# Designing a minibinder against a Bacilli acyl-CoA thioesterase

Target, an acyl-CoA thioesterase from Bacilli: MLEKFKFHADVEVRWAEVDTMGIVFNSHYLTYIDIAVSDYFRKGLEIDILDTTEKDTFTFVLAKSTLEFKQPAKLFDRLQVWCRTRAMRNKRFILEFVIVKEGETSPLLQAEVVYVSYSKEKNGSVPIPDFVRERIKKFEGEHVEG

Starting binder: GLSEAEALALIKALLEEMKKADNPFDIYMAARALYRDFLRRSDDPDDVREMAELFVEVEEVNTPWAKKLMEADDDDDN

Modelled complex:
């Protein structure tokens, strides 16, 4: 399951994130995914998304997410949010996520998120910039489609 | 920076502005930055849960607009 993944972010479940049974509310998994996407670009791909967004050289928007909840995360669980680029198209790219407890391989959650490359100046979708496509290909190697 | 109460009030205001906007992108980016800064600073259980739920709403308001952008990228599927 994790053999194609090279990057993960670490998240510890906090008291604020669980219900009275100590189980994480589903809305918080989007938070964990958002943390992982940010870290993936900044630390994995070495792309400063804040800067590229400001300069309109690269930004993206979330167009679709599909989350599959396998097992609940619980208070004080140490989670690894594994992230990779599954595929690149012309103007969109698809990230895949697997959340596991640290030290385990059974997924708590699997997700697929579709992002669209966007330009503020053009007010529309644009092709994934070459430098981004090259960084993703370099990082992911043959595991990325497209 | 903003207090936790001020940040929660601000993201609620940004969410309402997004609902009125034809192009919510700049407002969305501001809301996302505020949300990320809040999560970095806050340990208060009630505030963290409220912020997370508000950010889910921010994403849900932004998604229809973003899906329209996705249409132009379906050439390979026919």
């Amino acid at each position: 399951m994790l053999e194609k993944f090279k990057f993960h972010a670490d998240v510890e479940v906090r008291w604020a994130e669980v219900d009275t049974m100590g189980i994480v509310f589903n809305s918080h998994y989007l938070t964990y995914i958002d943390i992982a996407v940010s870290d993936y670009f900044r630390k994995g791909l070495e792309i400063d998304i804040l800067d590229t967004t400001e300069k309109d050289t690269f930004t993206f928007v979330l167009a679709k997410s599909t989350l599959e909840f396998k097992q609940p995360a619980k208070l004080f669980d140490r989670l690894q949010v594994w992230c990779r680029t599954r595929a690149m198209r012309n103007k969109r790219f698809i990230l895949e996520f697997v959340i596991v407890k640290e030290g385990e391989t059974s997924p708590l959650l699997q997700a697929e998120v579709v992002y669209v490359s966007y330009s503020k100046e053009k007010n529309g979708s644009v092709p994934i910039p070459d430098f981004v496509r090259e960084r993703i290909k370099k990082f992911e190697g043959e595991h990325v489609e497209g | 920076g903003l207090s936790e109460a001020e940040a929660l009030a601000l993201i609620k205001a940004l969410l309402e502005e997004m609902k009125k906007a034809d192009n919510p992108f700049d407002i969305y980016m501001a809301a996302r930055a505020l949300y990320r800064d809040f999560l970095r600073r806050s340990d208060d259980p009630d505030d963290v849960r409220e912020m997370a739920e508000l950010f889910v709403e921010v994403e849900e308001v932004n998604t229809p607009w973003a899906k329209k952008l996705m249409e132009a990228d379906d050439d390979d599927d026919n």

Every structure and every effect on binding described here is computed rather than measured.

## Around target D34 and H28

The first design makes the binder swaps R36->I/K67->W, and predicted binding worsens. In helix 2, R36 forms a salt bridge with target D34 and a hydrogen bond to target S38, neither of which isoleucine can make. Binder R32 loses the same partners. W67 gains packing on target A63 and K64, apparently too little to compensate. The starting binder remains the reference, the best design so far.

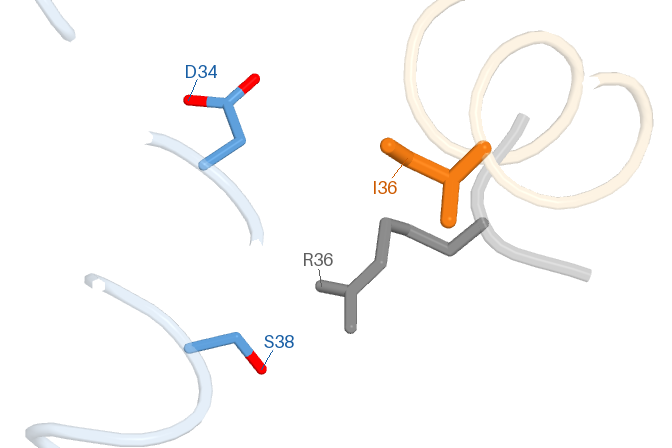
R36->I beside target D34 and S38, with the old side chain gray, the new one orange and target residues blue. Dashes in these pictures mark polar contacts in a single prediction; the text goes by what most predictions agree on, which may be fewer bonds.

The takeaway for F38->Q/A52->S is that modelled binding improves greatly. Binder position 38 has no lasting contact either way. In helix 3, A52 only grazes target H28, whereas serine hydrogen-bonds to it and packs against both it and target S27. Binder L39, V48 and F55 also gain packing. The added hydroxyl is the likelier cause, though the swaps come together. This design becomes the reference.

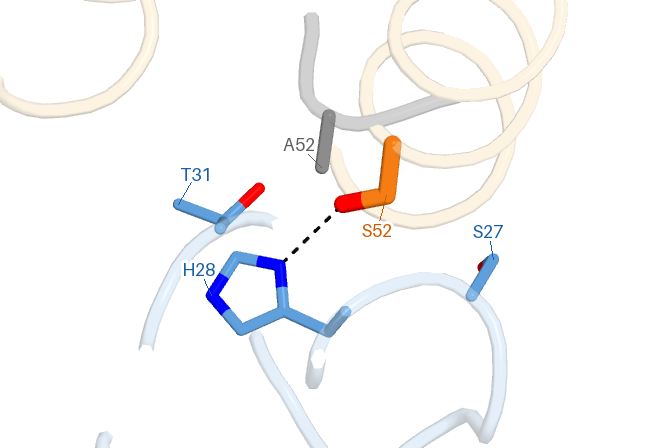
A52->S with target S27, H28 and T31.

For S52->A/L69->I, the predicted strength of binding shrinks. Alanine keeps the packing but cannot hydrogen-bond to target H28, and binder L39 and V48 lose their contacts with target H28 and E17. Further along helix 3, I69 retains target Y118 but gives up V116 and G124. Either swap could be responsible, and neither is kept.

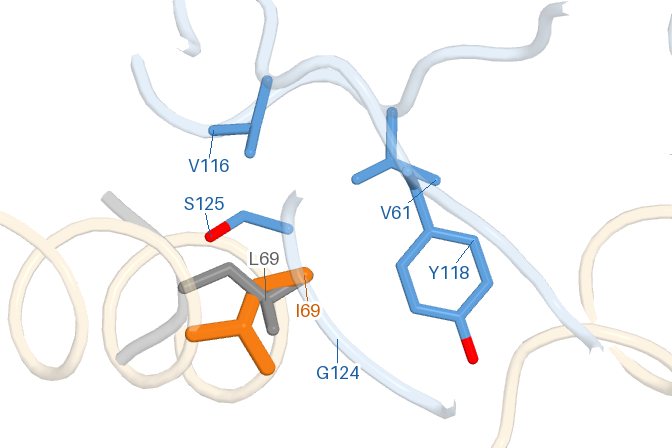
L69->I with target V116, Y118, G124 and S125.

## Along the target's strands

With N23->I/R32->A, the binder is expected to hold the target far less firmly. In the reference, loop residue N23 hydrogen-bonds to target Y118 and N123, while R32 pairs with target D34. Both replacements are nonpolar, and the variant has no reliable pose, so its contacts cannot be read. Losing two polar anchors at once is a plausible cause.

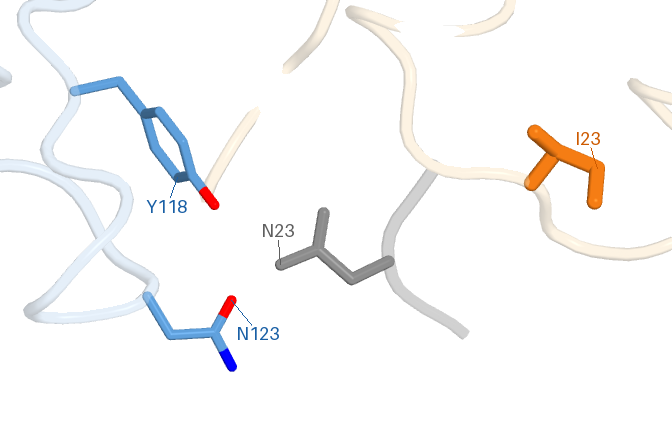
N23->I laid onto the earlier design's pose, near target Y118 and N123.

Next comes A66->I/D77->Y, and predicted binding worsens sharply. Binder A66 fits against target V61 and A63. The larger isoleucine only brushes target L62 and A63, suggesting there is little room for a branched side chain. Y77 picks up target V114, but binder M70 loses target V116. The reference stands.

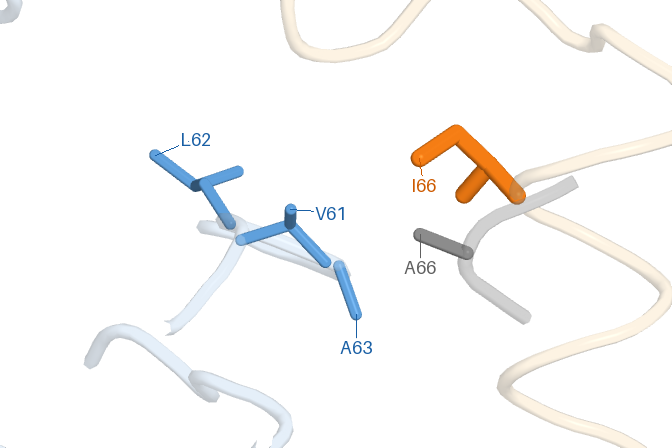
A66->I with target V61, L62 and A63.

For R40->A/T63->A, the computed result is that binding improves. Binder position 40 makes no stable contact before or after. Binder T63 only skims the target, while alanine there packs on target A63, perhaps because a smaller side chain lets helix 3 sit closer. Binder Y28 also reaches target V61. Both swaps enter the reference.

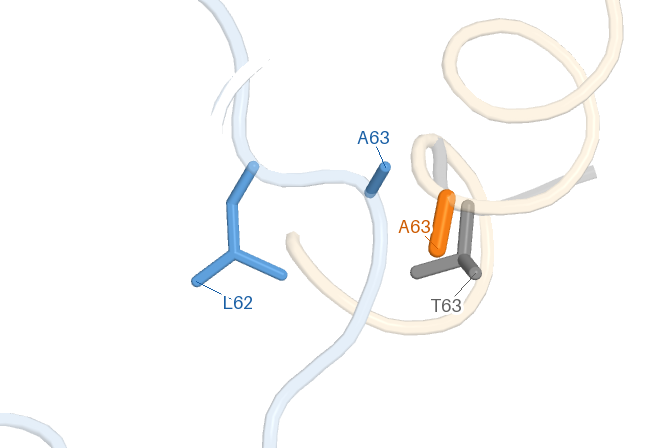
Binder T63->A facing target L62 and A63.

In the E59->Q/M70->F variant, predicted binding weakens. Glutamine removes a negative charge near target D34, but also gives up E59's packing on target L30 and most of that on L62. Flexible M70 touches target A63, R92 and V116, whereas the rigid ring keeps only R92. Lost packing seems to outweigh any relief of repulsion, and the design is dropped.

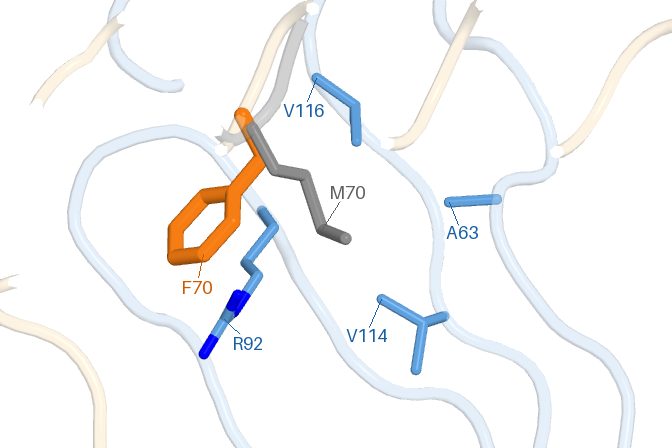
M70->F with target A63, R92, V114 and V116.

## Across helices 2 and 3

With D26->E/S52->A/K67->Q, the modelled binder holds the target less firmly. Position 26 stays at the edge of target K120, and Q67 gains packing and a hydrogen bond to the backbone of target A63. However, A52 again forfeits the hydrogen bond to target H28, and the same L39 and V48 contacts disappear. The repetition points toward the serine, which stays in the reference.

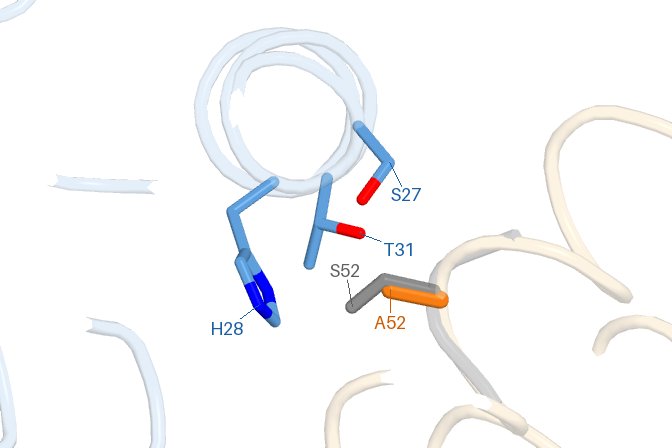
S52->A with target S27, H28 and T31.

Under F25->W/R49->K/F55->R, predicted binding worsens. Binder F25 lies against target T59, V61, Y118 and K120, and the bulkier tryptophan loses V61. K49 packs on the target's own F25, as arginine does. R55 gains a salt bridge with target D34, but binder R32 loses its own, so the arginines may compete. Binder Y35 also leaves target T31. None of these swaps is kept.

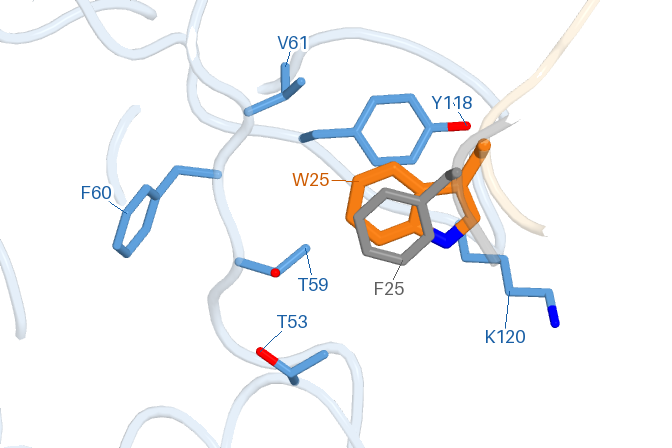
Binder F25->W with target T59, V61, Y118 and K120.

The takeaway for R36->M/K67->Q is that computed binding deteriorates. Methionine packs on target T31 and D34 but cannot replace arginine's salt bridge to D34 or its hydrogen bond to target S38. Q67 again bonds to the backbone of target A63. Both nonpolar replacements of R36 fare worse, which suggests that this site prefers a positive charge, although position 67 changes in each.

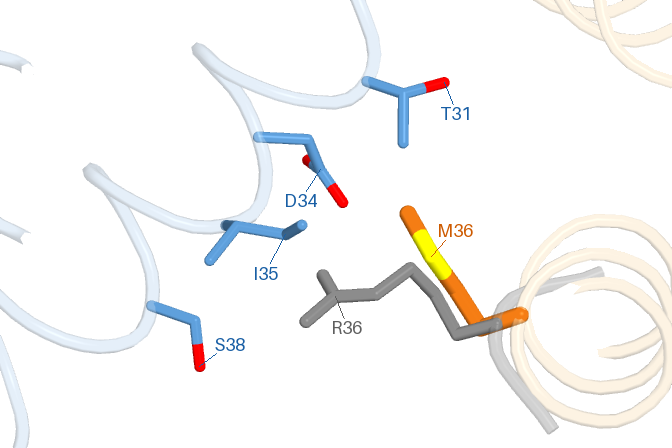
R36->M with target T31, D34, I35 and S38.

For D43->W/D77->T, the expected strength of binding shrinks. W43, in the loop between helices 2 and 3, gains packing on target R14 and W15. Near the binder's end, D77 packs on target R89 and N90 and hydrogen-bonds to the backbone of N90 and K91, while threonine makes no lasting contact. Binder Y28, L39 and V48 lose packing too, so the cost may be spread out. The reference is unchanged.

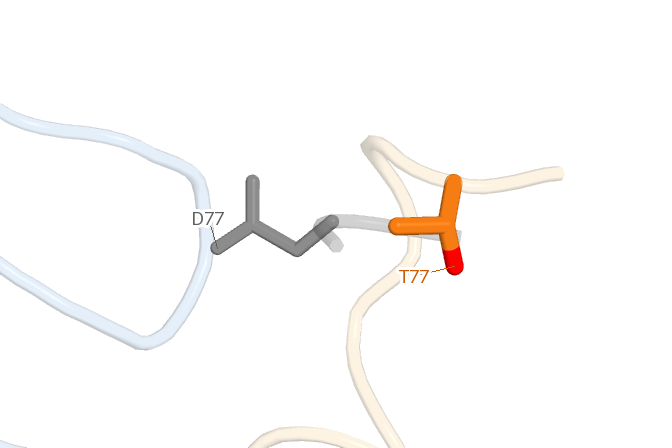
D77->T with the old binder laid onto the new pose and no target residue close enough to draw.

With L39->I/S52->A/L69->I, the binder is predicted to hold the target less firmly. I39 keeps the backbone hydrogen bond to target R14 but loses packing on target H28, to which A52 cannot hydrogen-bond. I69 stays on target Y118 and trades G124 and a backbone bond to S125 for V116. The weakened hold on H28 echoes the earlier S52->A designs, and this one is also set aside.

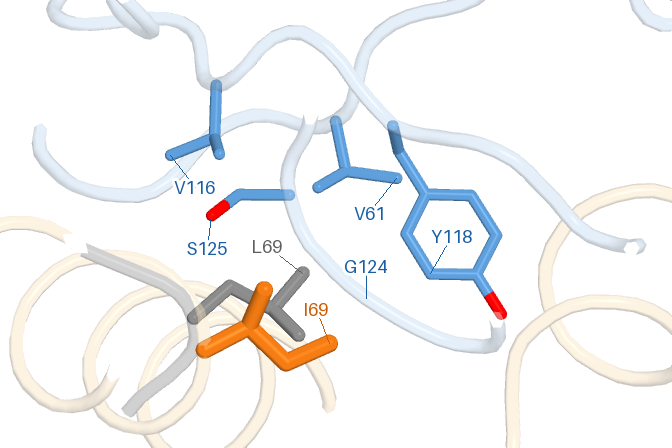
L69->I with target V116, Y118, G124 and S125.

## Helix 3 and its neighbors

With S52->N/N78->Q, modelled binding worsens greatly. Terminal residue 78 has no steady partner in either form, which directs suspicion to position 52. Asparagine hydrogen-bonds to target S27 and T31 but no longer to H28, and binder Y28, L39 and V48 lose packing. Its extra bulk may unsettle a close fit despite the new bonds.

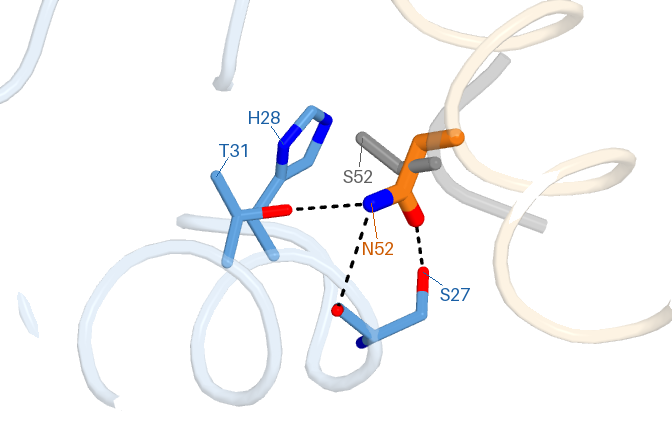
S52->N with target S27, H28 and T31.

For A66->F/D75->Q, predicted binding deteriorates steeply. Position 75 stays clear of the target. F66 keeps target V61 but exchanges A63 for Y118, while binder Y28, R36 and E59 lose packing. As with isoleucine, a larger residue at 66 seems to disturb how the helix sits on the strand, so alanine stays.

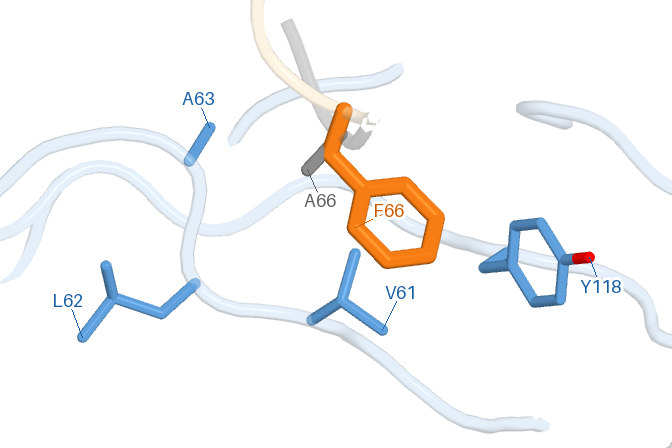
A66->F with target V61, L62, A63 and Y118.

In the E59->D/L69->K variant, the computed strength of binding shrinks greatly. The shorter D59 keeps target L62 but no longer reaches L30. L69 packs on target Y118 and G124, with a backbone hydrogen bond to S125, whereas lysine only grazes N123 and S125. A charged side chain probably suits this packing site poorly. Neither swap is carried forward.

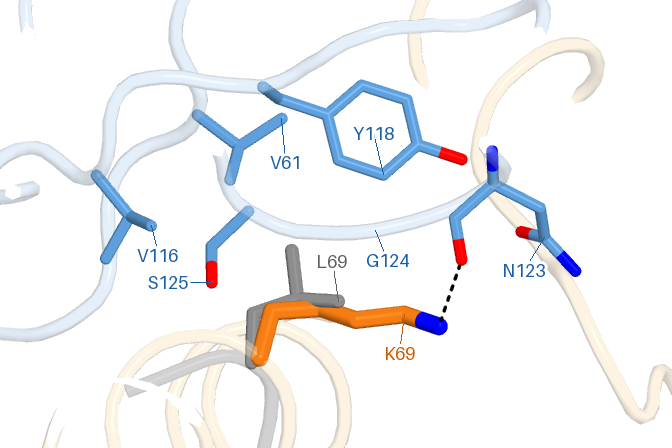
L69->K with target Y118, N123, G124 and S125.

With Y28->Q/S52->A, the binder is expected to hold the target much less firmly. Glutamine gives up the tyrosine ring's packing on target V61, and alanine once more removes the bond to target H28. The drop exceeds that of the other S52->A designs, suggesting that binder Y28 contributes in its own right.

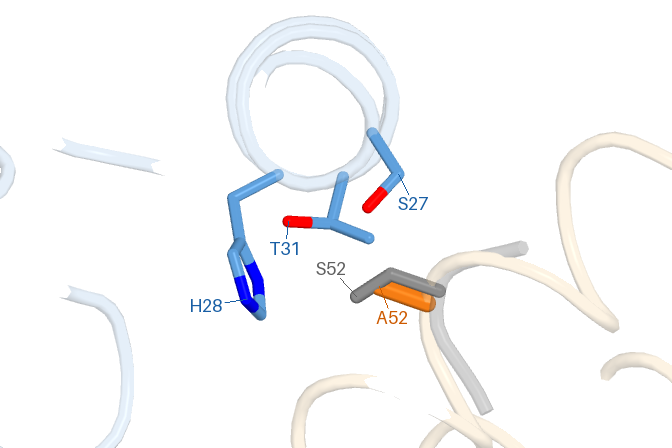
S52->A beside target S27, H28 and T31.

For E4->D/L39->I/L69->I, predicted binding improves, and the design becomes the reference. Position 4, in helix 1, has no stable target contact. I39 preserves both the backbone bond to target R14 and packing on H28. I69 keeps target Y118 and the backbone bond to S125 but loses G124. These contacts do not explain the gain. The same two isoleucines fare worse alongside S52->A, which again implicates the serine, though E4->D also differs.

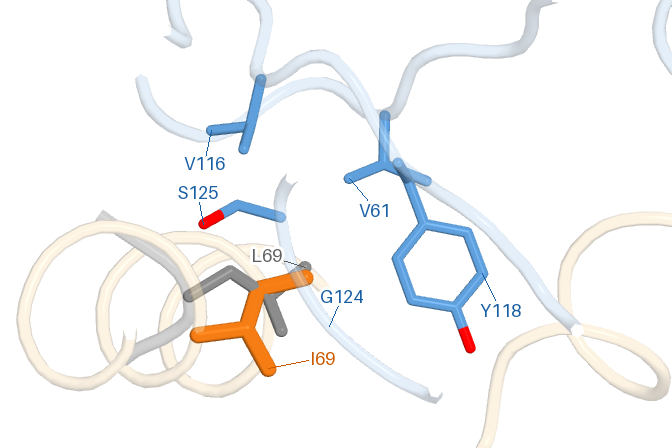
L69->I near target V116, Y118, G124 and S125.

## The whole interface

The best design overall carries E4->D/F38->Q/L39->I/R40->A/A52->S/T63->A/L69->I. It has a confidently modelled interface and is predicted to bind far better than the starting binder.

Final binder: GLSDAEALALIKALLEEMKKADNPFDIYMAARALYRDQIARSDDPDDVREMSELFVEVEEVNAPWAKKIMEADDDDDN

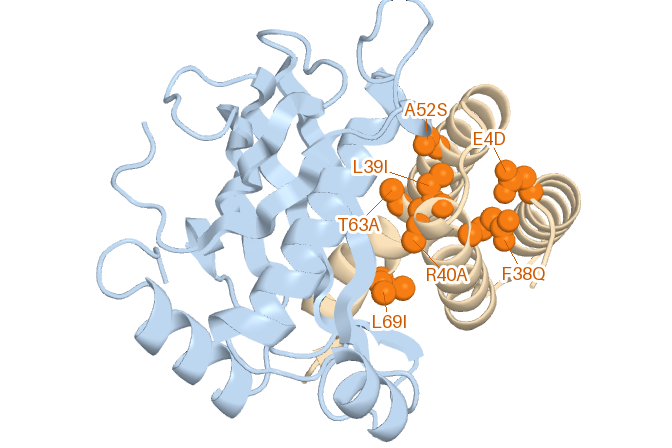
The final complex, with the target pale blue, the binder pale orange and side chains that differ from the start as orange spheres.

Against the target's helices, the predictions favor serine at binder position 52, small enough to fit and able to hydrogen-bond to target H28. They also favor arginines at 32 and 36 facing target D34, supported by packing from binder Y35, I39, V48 and F55.

Against the strands, they favor alanine at binder positions 63 and 66, aromatic F25 and Y28 on target V61, leucine or isoleucine at 69 on target Y118, and flexible methionine at 70. Binder N23 and D77 provide contacts at the edges, and E59 is worth keeping despite its nearness to target D34.

The predictions argue against bulk at 66, alanine or asparagine at 52, lysine at 69 and nonpolar residues at 36. Since every design combines swaps, each preference is an inference, best supported where it recurs.